The starting design is a 75-residue minibinder against a phage neck terminator protein from Acetobacter sp. All structures here are predicted, and every verdict on binding is computed from them rather than measured.

Target sequence: MSAVLAPTQSQLYAGIRAWVAGLLPTGVQVVRGQQNRAAPPLAAFVTMLITGREPLATAGWRYTATTRDISETACVSLQLAVFGPDAHDHAQTLCAAWRDRQAADFFILQGIPAAPLYVSHARQVPLSDGEHQYQACWMLDLDMQVTFSLSLPQDFATTLSAVTVLADRPHPPEE

Starting binder: SVSATVENQEGIVEFLRSQGVSLADLATDDAKIEDRKEGDVRQVDIDAPETGLAVRITRKDGVLTVTLTRGPPHH

This is the structural model for those sequences.
């Protein structure tokens, strides 16, 4: 048995890409990082950039792993920049879906250990300093809770982890 | 580098958190994990060059030890 640390940054980006692509019209590209303004005028696309990772776990809040897993939650901050002639409407669609159960249900279905926490209002932003502006972009700031897991060989595990879960009730059930 | 002996797997995360390190800081695209077993010693090394972090988790003679090494980030 080998140790595994997940999700990776690439796995998170793949999940966000799939989520965006499923909500916007066919032909809207979804790419990592900030887009250079070499794109043709009127091109419809979305850029994704992870901007921060802050642990959420505190002294009074803990996840208990199985005998083989250690987990920790973090707030992952993500910026989406939406381009194209319908960019404002597309950004509003993403905002609505992020605030709705649609996004949470999507990540569950895809097996991605992420849950939406927050999305900003869409704001219009000029494309660049010192370059011609071919189109405005609409910017979103998203926060999501991500559960990061380190799976270790059983040699590191203790049976006490299972007993600790039963004796420690860090969270009420969500219902 | 800084080390601690911990009682269980949860102690690994608690130690790292006390040092300002999260699992998210380790879960970079360039992270490498090596897992070695030699006799009664089991060791996992996590090397995350992008964030300049390296973590070693060792079980030897029933003792669980976590070592954190910080270096310059590579990106």

The binder's first helix lies against target I70 and E72. The following loop sets L23, A24 and A27 around target F148, while the binder's strands cover target A3, L152, D155 and F156. Each design modifies the template, meaning the best binder so far.

## Design 1: L23T

Binder L23 rests against target E72, F148 and L150, and its backbone hydrogen-bonds to E72. In silico, the L23T variant's affinity declines, so the template stays. Threonine keeps the backbone bond and touches target W61 but loses L150, and binder R17 loses its salt bridge to target E72. A short, polar side chain probably fills this nonpolar site less well.

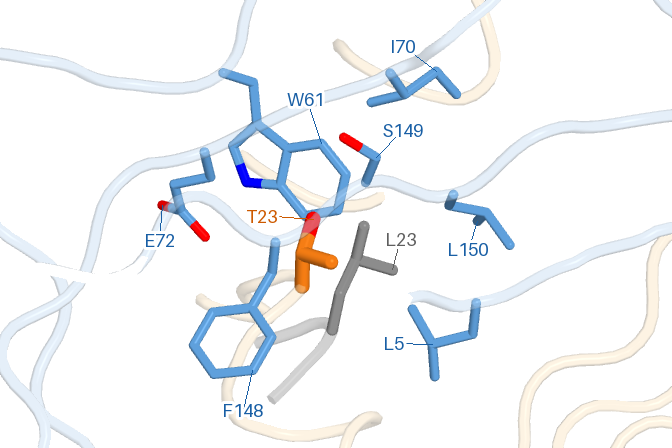
L23T near target E72, F148 and L150, with the old side chain gray, the new one orange and target residues blue. These views use one predicted model apiece and draw its polar contacts as dashes; the text counts only contacts that most of the models share.

## Design 2: V13S+A24Y+D29F+L64M

Binder V13 touches target I70 and E72, A24 touches R53 and F148, and L64 touches F156. Binder D29 hydrogen-bonds to target S10 and pairs with R32. The combination improves predicted binding and becomes the template.

Y24 adds target V76 and a hydrogen bond to target Q9. F29 trades the aspartate's polar bonds for packing against target Q9, S10, Y13 and R32. M64 stays on F156, while S13 only grazes the target. The two loop aromatics plausibly bury more surface, although no substitution is isolated here.

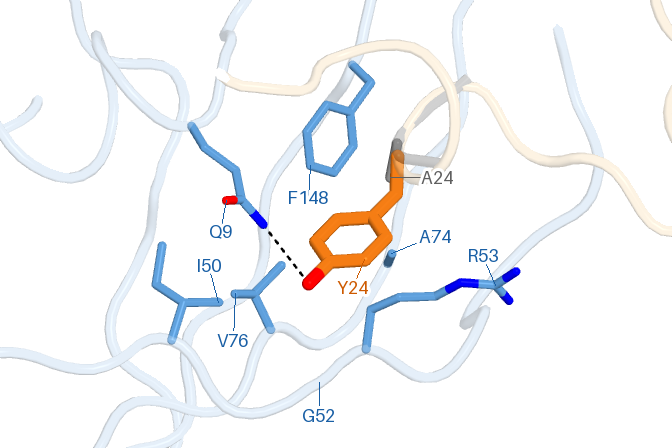
A24Y among target Q9, R53, V76 and F148.

## Design 3: V21L+L23Q

In the binder loop, V21 has no lasting target contact, whereas L23 now nestles among target L5, I70, E72 and F148 to L150. Incorporating V21L+L23Q is predicted to reduce affinity sharply, and both are discarded. The variant cannot be placed reliably, so there are no new contacts to interpret. Burying a polar amide at 23 is a reasonable suspect, but V21L may contribute.

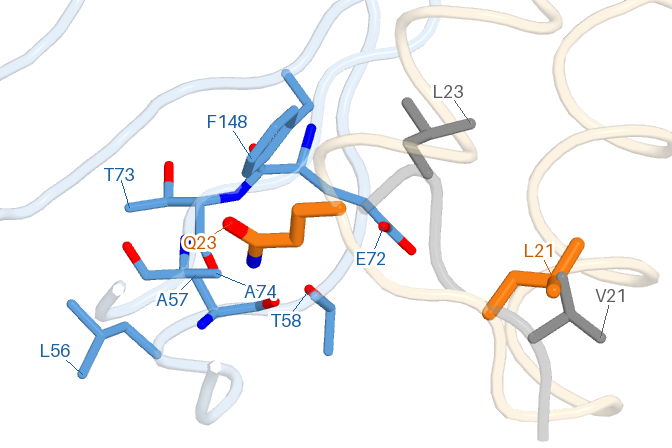
V21L+L23Q laid onto the template's pose, near target A57, E72 and F148.

## Design 4: S22M+A31M

Binder S22 hydrogen-bonds to target R53, and A31, further along the loop, makes no consistent contact. With S22M+A31M, the modelled association seems to improve, and both are carried forward. M22 lies against target P55, and M31 reaches target L5 as binder I33 releases it. Long, flexible side chains probably collect nonpolar surface that serine and alanine cannot reach, though their shares are unknown.

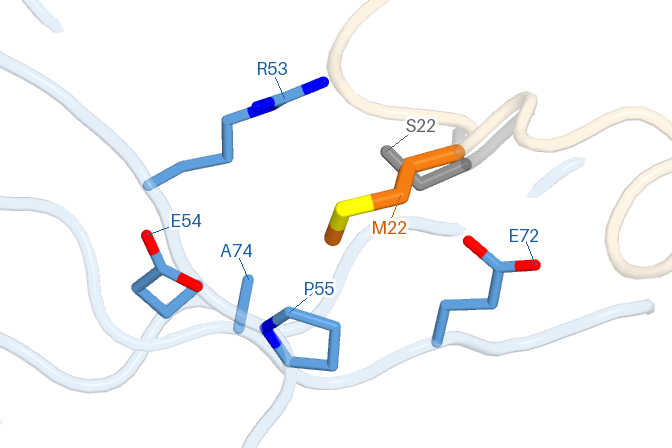
S22M beside target R53, E54 and P55.

## Design 5: F29Q+V44W

Binder F29 covers target Q9, S10, Y13 and R32, while V44, on the third strand, meets target A3, L152 and F156. Where F29Q+V44W is made, computed affinity slips, and the template stands. Q29 barely reaches the target, W44 exchanges A3 and F156 for P153, and the binder shifts position. Lost packing at 29, excess bulk at 44, or both could be responsible.

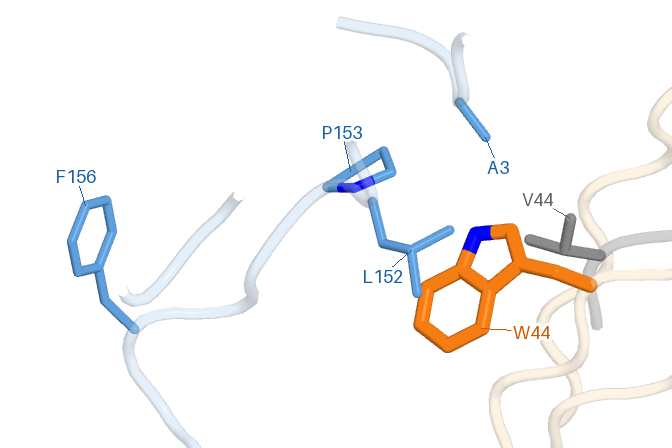
V44W with target A3, L152, P153 and F156.

## Design 6: R17H+I33F+R42H+R59K

Binder R17 touches target W61, and I33 touches target A3 and V4. Binder R42 forms a salt bridge with target D155 and bonds to the M1 backbone, while R59 bonds to the target backbone at D155 and T158. These substitutions severely compromise predicted affinity and are dropped.

H42 and K59 still hydrogen-bond to D155, but the salt bridge from 42 is gone, and H17 leaves the interface. F33 gains target L5 and L150, while binder L23 loses L5 and F148. The arginines' reach may be missed, or the phenylalanine may crowd the loop.

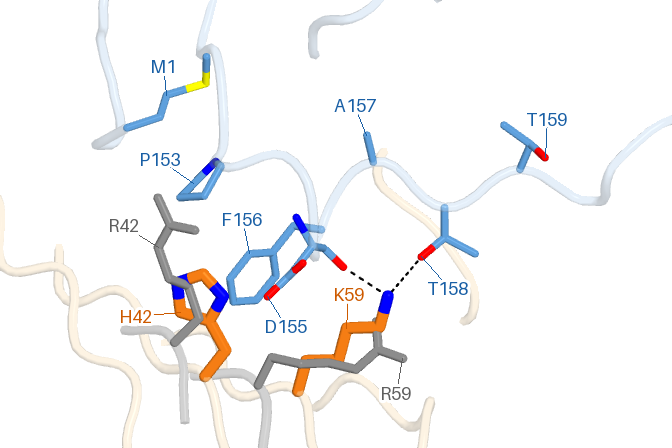
R42H and R59K near target M1, D155, F156 and T158.

## Design 7: Q9E+I33V+D35L+G62T

Binder Q9, in the first helix, hydrogen-bonds to the target backbone from T67 to D69. On the second strand, I33 touches target A3 and V4, and D35 bonds to the A3 backbone. Binder G62 skims target T159. In silico, this variant's affinity falls far below that of the template, which is retained.

E9 gains a salt bridge to target R68 but forfeits the backbone bonds, probably because a carboxylate cannot donate hydrogen bonds. L35 also loses its backbone bond, V33 loses V4, and T62 makes no stable contact. The cost may well be shared.

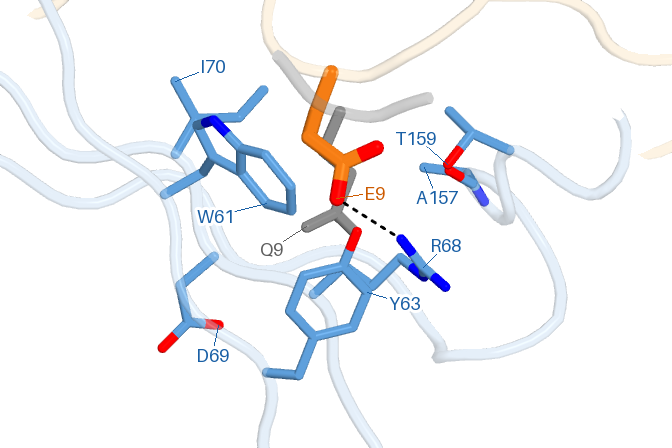
Q9E beside target R68, D69 and I70.

## Design 8: F29M

Binder F29 lies over target Q9, S10, Y13 and R32. F29M leaves predicted binding about the same, and the template keeps phenylalanine. Methionine touches the same residues, suggesting that this patch needs a sizeable hydrophobic group but not necessarily a ring.

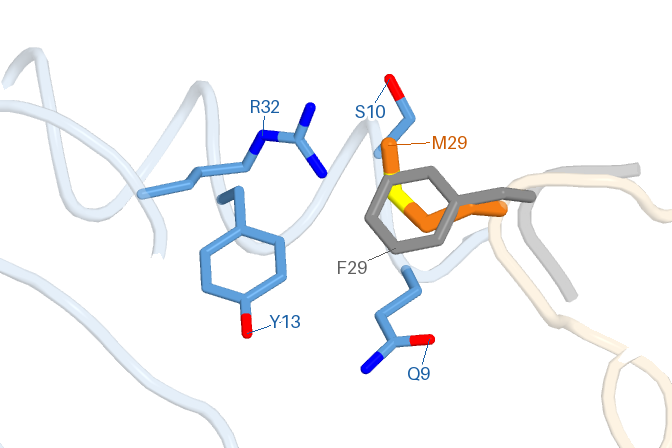
F29M against target Q9, S10, Y13 and R32.

## Design 9: L23T

On the current template, binder L23 contacts target L5, I70, E72 and F148 to L150. Incorporating L23T here is expected to reduce affinity greatly, so leucine stays. Threonine adds a hydrogen bond to E72, but its packing shrinks to E72 and F148. The extra bond apparently cannot repay the lost hydrophobic contact.

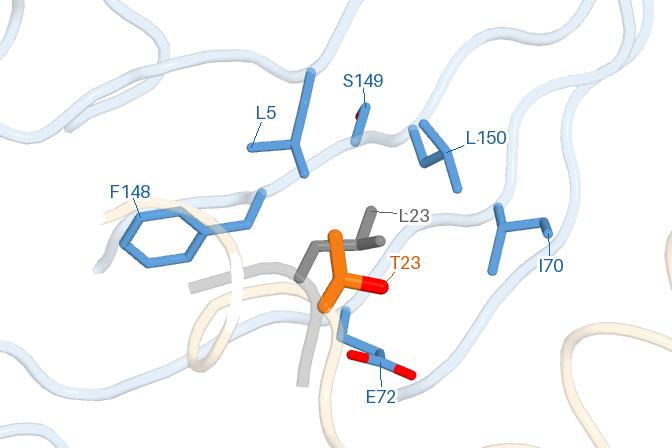
L23T among target L5, I70, E72, F148 and L150.

## Design 10: S13L

Binder S13, in the first helix, only brushes target I70. With S13L, the modelled association seems to improve, giving a new template. Leucine packs against I70, binder R17 regains its salt bridge to target E72, and binder Q9 reaches target F156, although L23 gives up I70. Leucine likely seats the helix better, which hints that V13S was a passenger in design 2.

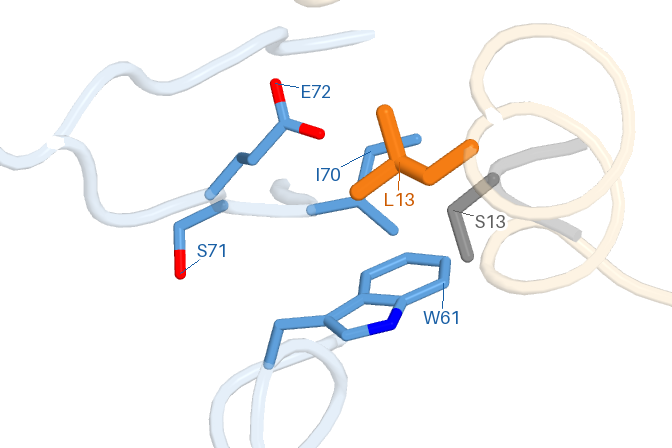
S13L near target W61, I70 and E72.

## Design 11: E14R+A27H

Binder E14, on the helix, has no regular target partner. Binder A27 tucks against target L5 and F148 and shares a backbone hydrogen bond with target Q9. Where E14R+A27H is made, predicted affinity drops steeply, and neither is kept.

Both add contacts, R14 with target W61 and Y63, and H27 with target A6. However, binder R17 loses target P55 and E72, and binder Q9 loses F156. The larger side chains may disturb the fit, but the contacts do not clearly explain so large a drop.

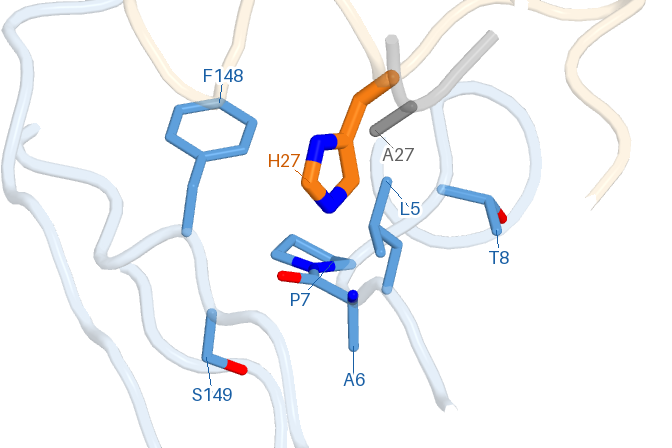
A27H beside target L5, A6 and F148.

## Design 12: Q9Y+L23H+T28S+R42K

Binder Q9 bonds to the target T67 backbone, L23 sits on target L5, E72 and F148, and R42 pairs with target D155. Binder T28 only skims target T8 and Q9. The set badly compromises computed affinity and is rejected. No trustworthy pose emerges, so the cause is unresolved, though changing several well-connected residues at once probably removes too much support.

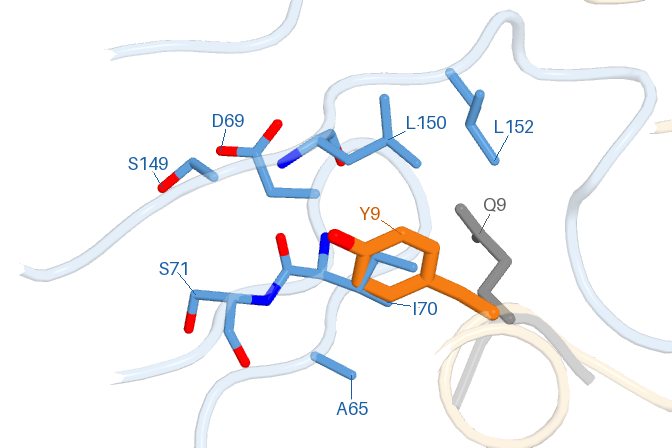
Q9Y laid onto the template's pose, near target D69, I70 and L152.

## Design 13: M22K+T28L+Q43W+R59L

Binder M22 now spans target R53 to P55, E72 and A74. Binder R59 touches target F156 and bonds to the A157 backbone, while T28 and Q43 are marginal contacts. In silico, this variant's affinity declines, leaving the template unchanged.

K22 merely grazes E72, L59 loses the backbone bond, and W43 remains marginal. L28 gains target R53 and F148, perhaps partly offsetting the losses at 22 and 59.

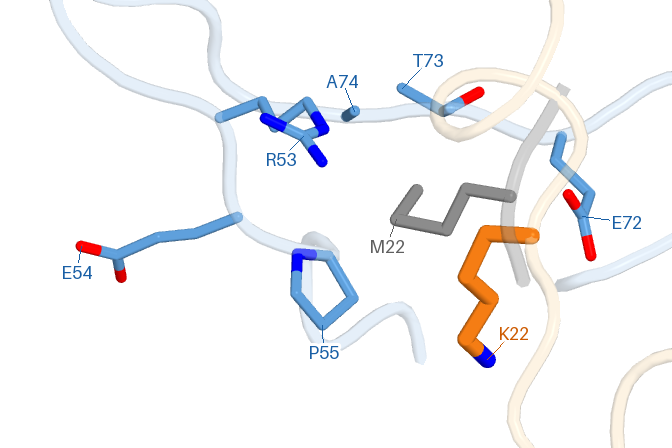
M22K near target R53, P55, E72 and A74.

## Design 14: M22K+F29Q

Binder M22 covers the target patch around P55, and F29 the one around Y13. M22K+F29Q strongly impairs predicted binding and is not adopted. Lysine again makes only glancing contact despite the nearby target glutamates, and Q29 offers just a hydrogen bond to target R32. The likely cost is losing hydrophobic packing at both ends of the loop.

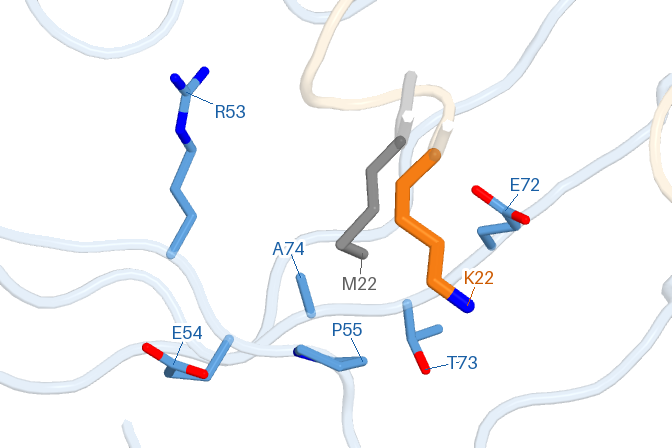
M22K with target E54, P55 and E72.

## Design 15: M64Q

Binder M64, on the fifth strand, leans on target F156. Incorporating M64Q is predicted to reduce affinity, so methionine remains. Glutamine makes no lasting target contact, and binder Q9 also loses F156. Since leucine and methionine both pack here, polarity is a likelier problem than size.

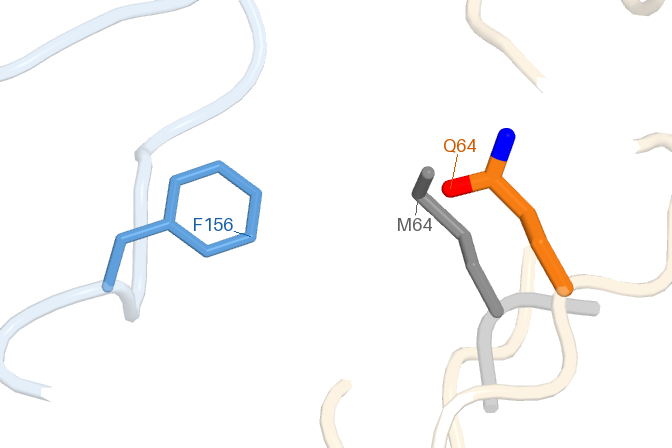
M64Q beside target F156.

## What the predictions favor

The best binder is design 10, which carries V13L+S22M+A24Y+D29F+A31M+L64M relative to the start. Its interface is confidently modelled, and its predicted binding is far better than the starting design's.

Final binder: SVSATVENQEGILEFLRSQGVMLYDLATFDMKIEDRKEGDVRQVDIDAPETGLAVRITRKDGVMTVTLTRGPPHH

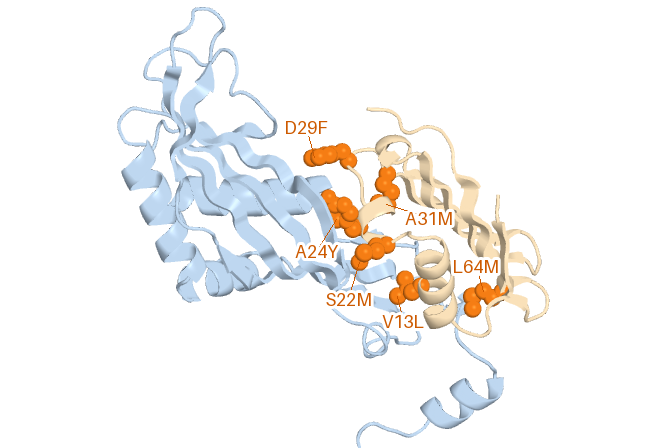
The final complex, with the target pale blue, the binder pale orange and side chains that differ from the start as orange spheres.

The predictions favor a largely hydrophobic binder loop centered on L23, which sits against target L5, E72 and F148. Around it, they favor methionine at 22 over target P55 and phenylalanine or methionine at 29 over target Y13. Binder Y24 and M31 extend this surface, although neither is tested alone. Elsewhere, they favor leucine at 13 against target I70 and a nonpolar residue at 64 against target F156.

Evidence from combined substitutions, which is less certain, supports keeping binder Q9 as a donor to the target backbone, R17 and R42 as partners for target E72 and D155, and compact residues at 27 and 44. Above all, the predictions argue against polar replacements at binder positions 22, 23, 29 and 64, even when they offer a new hydrogen bond.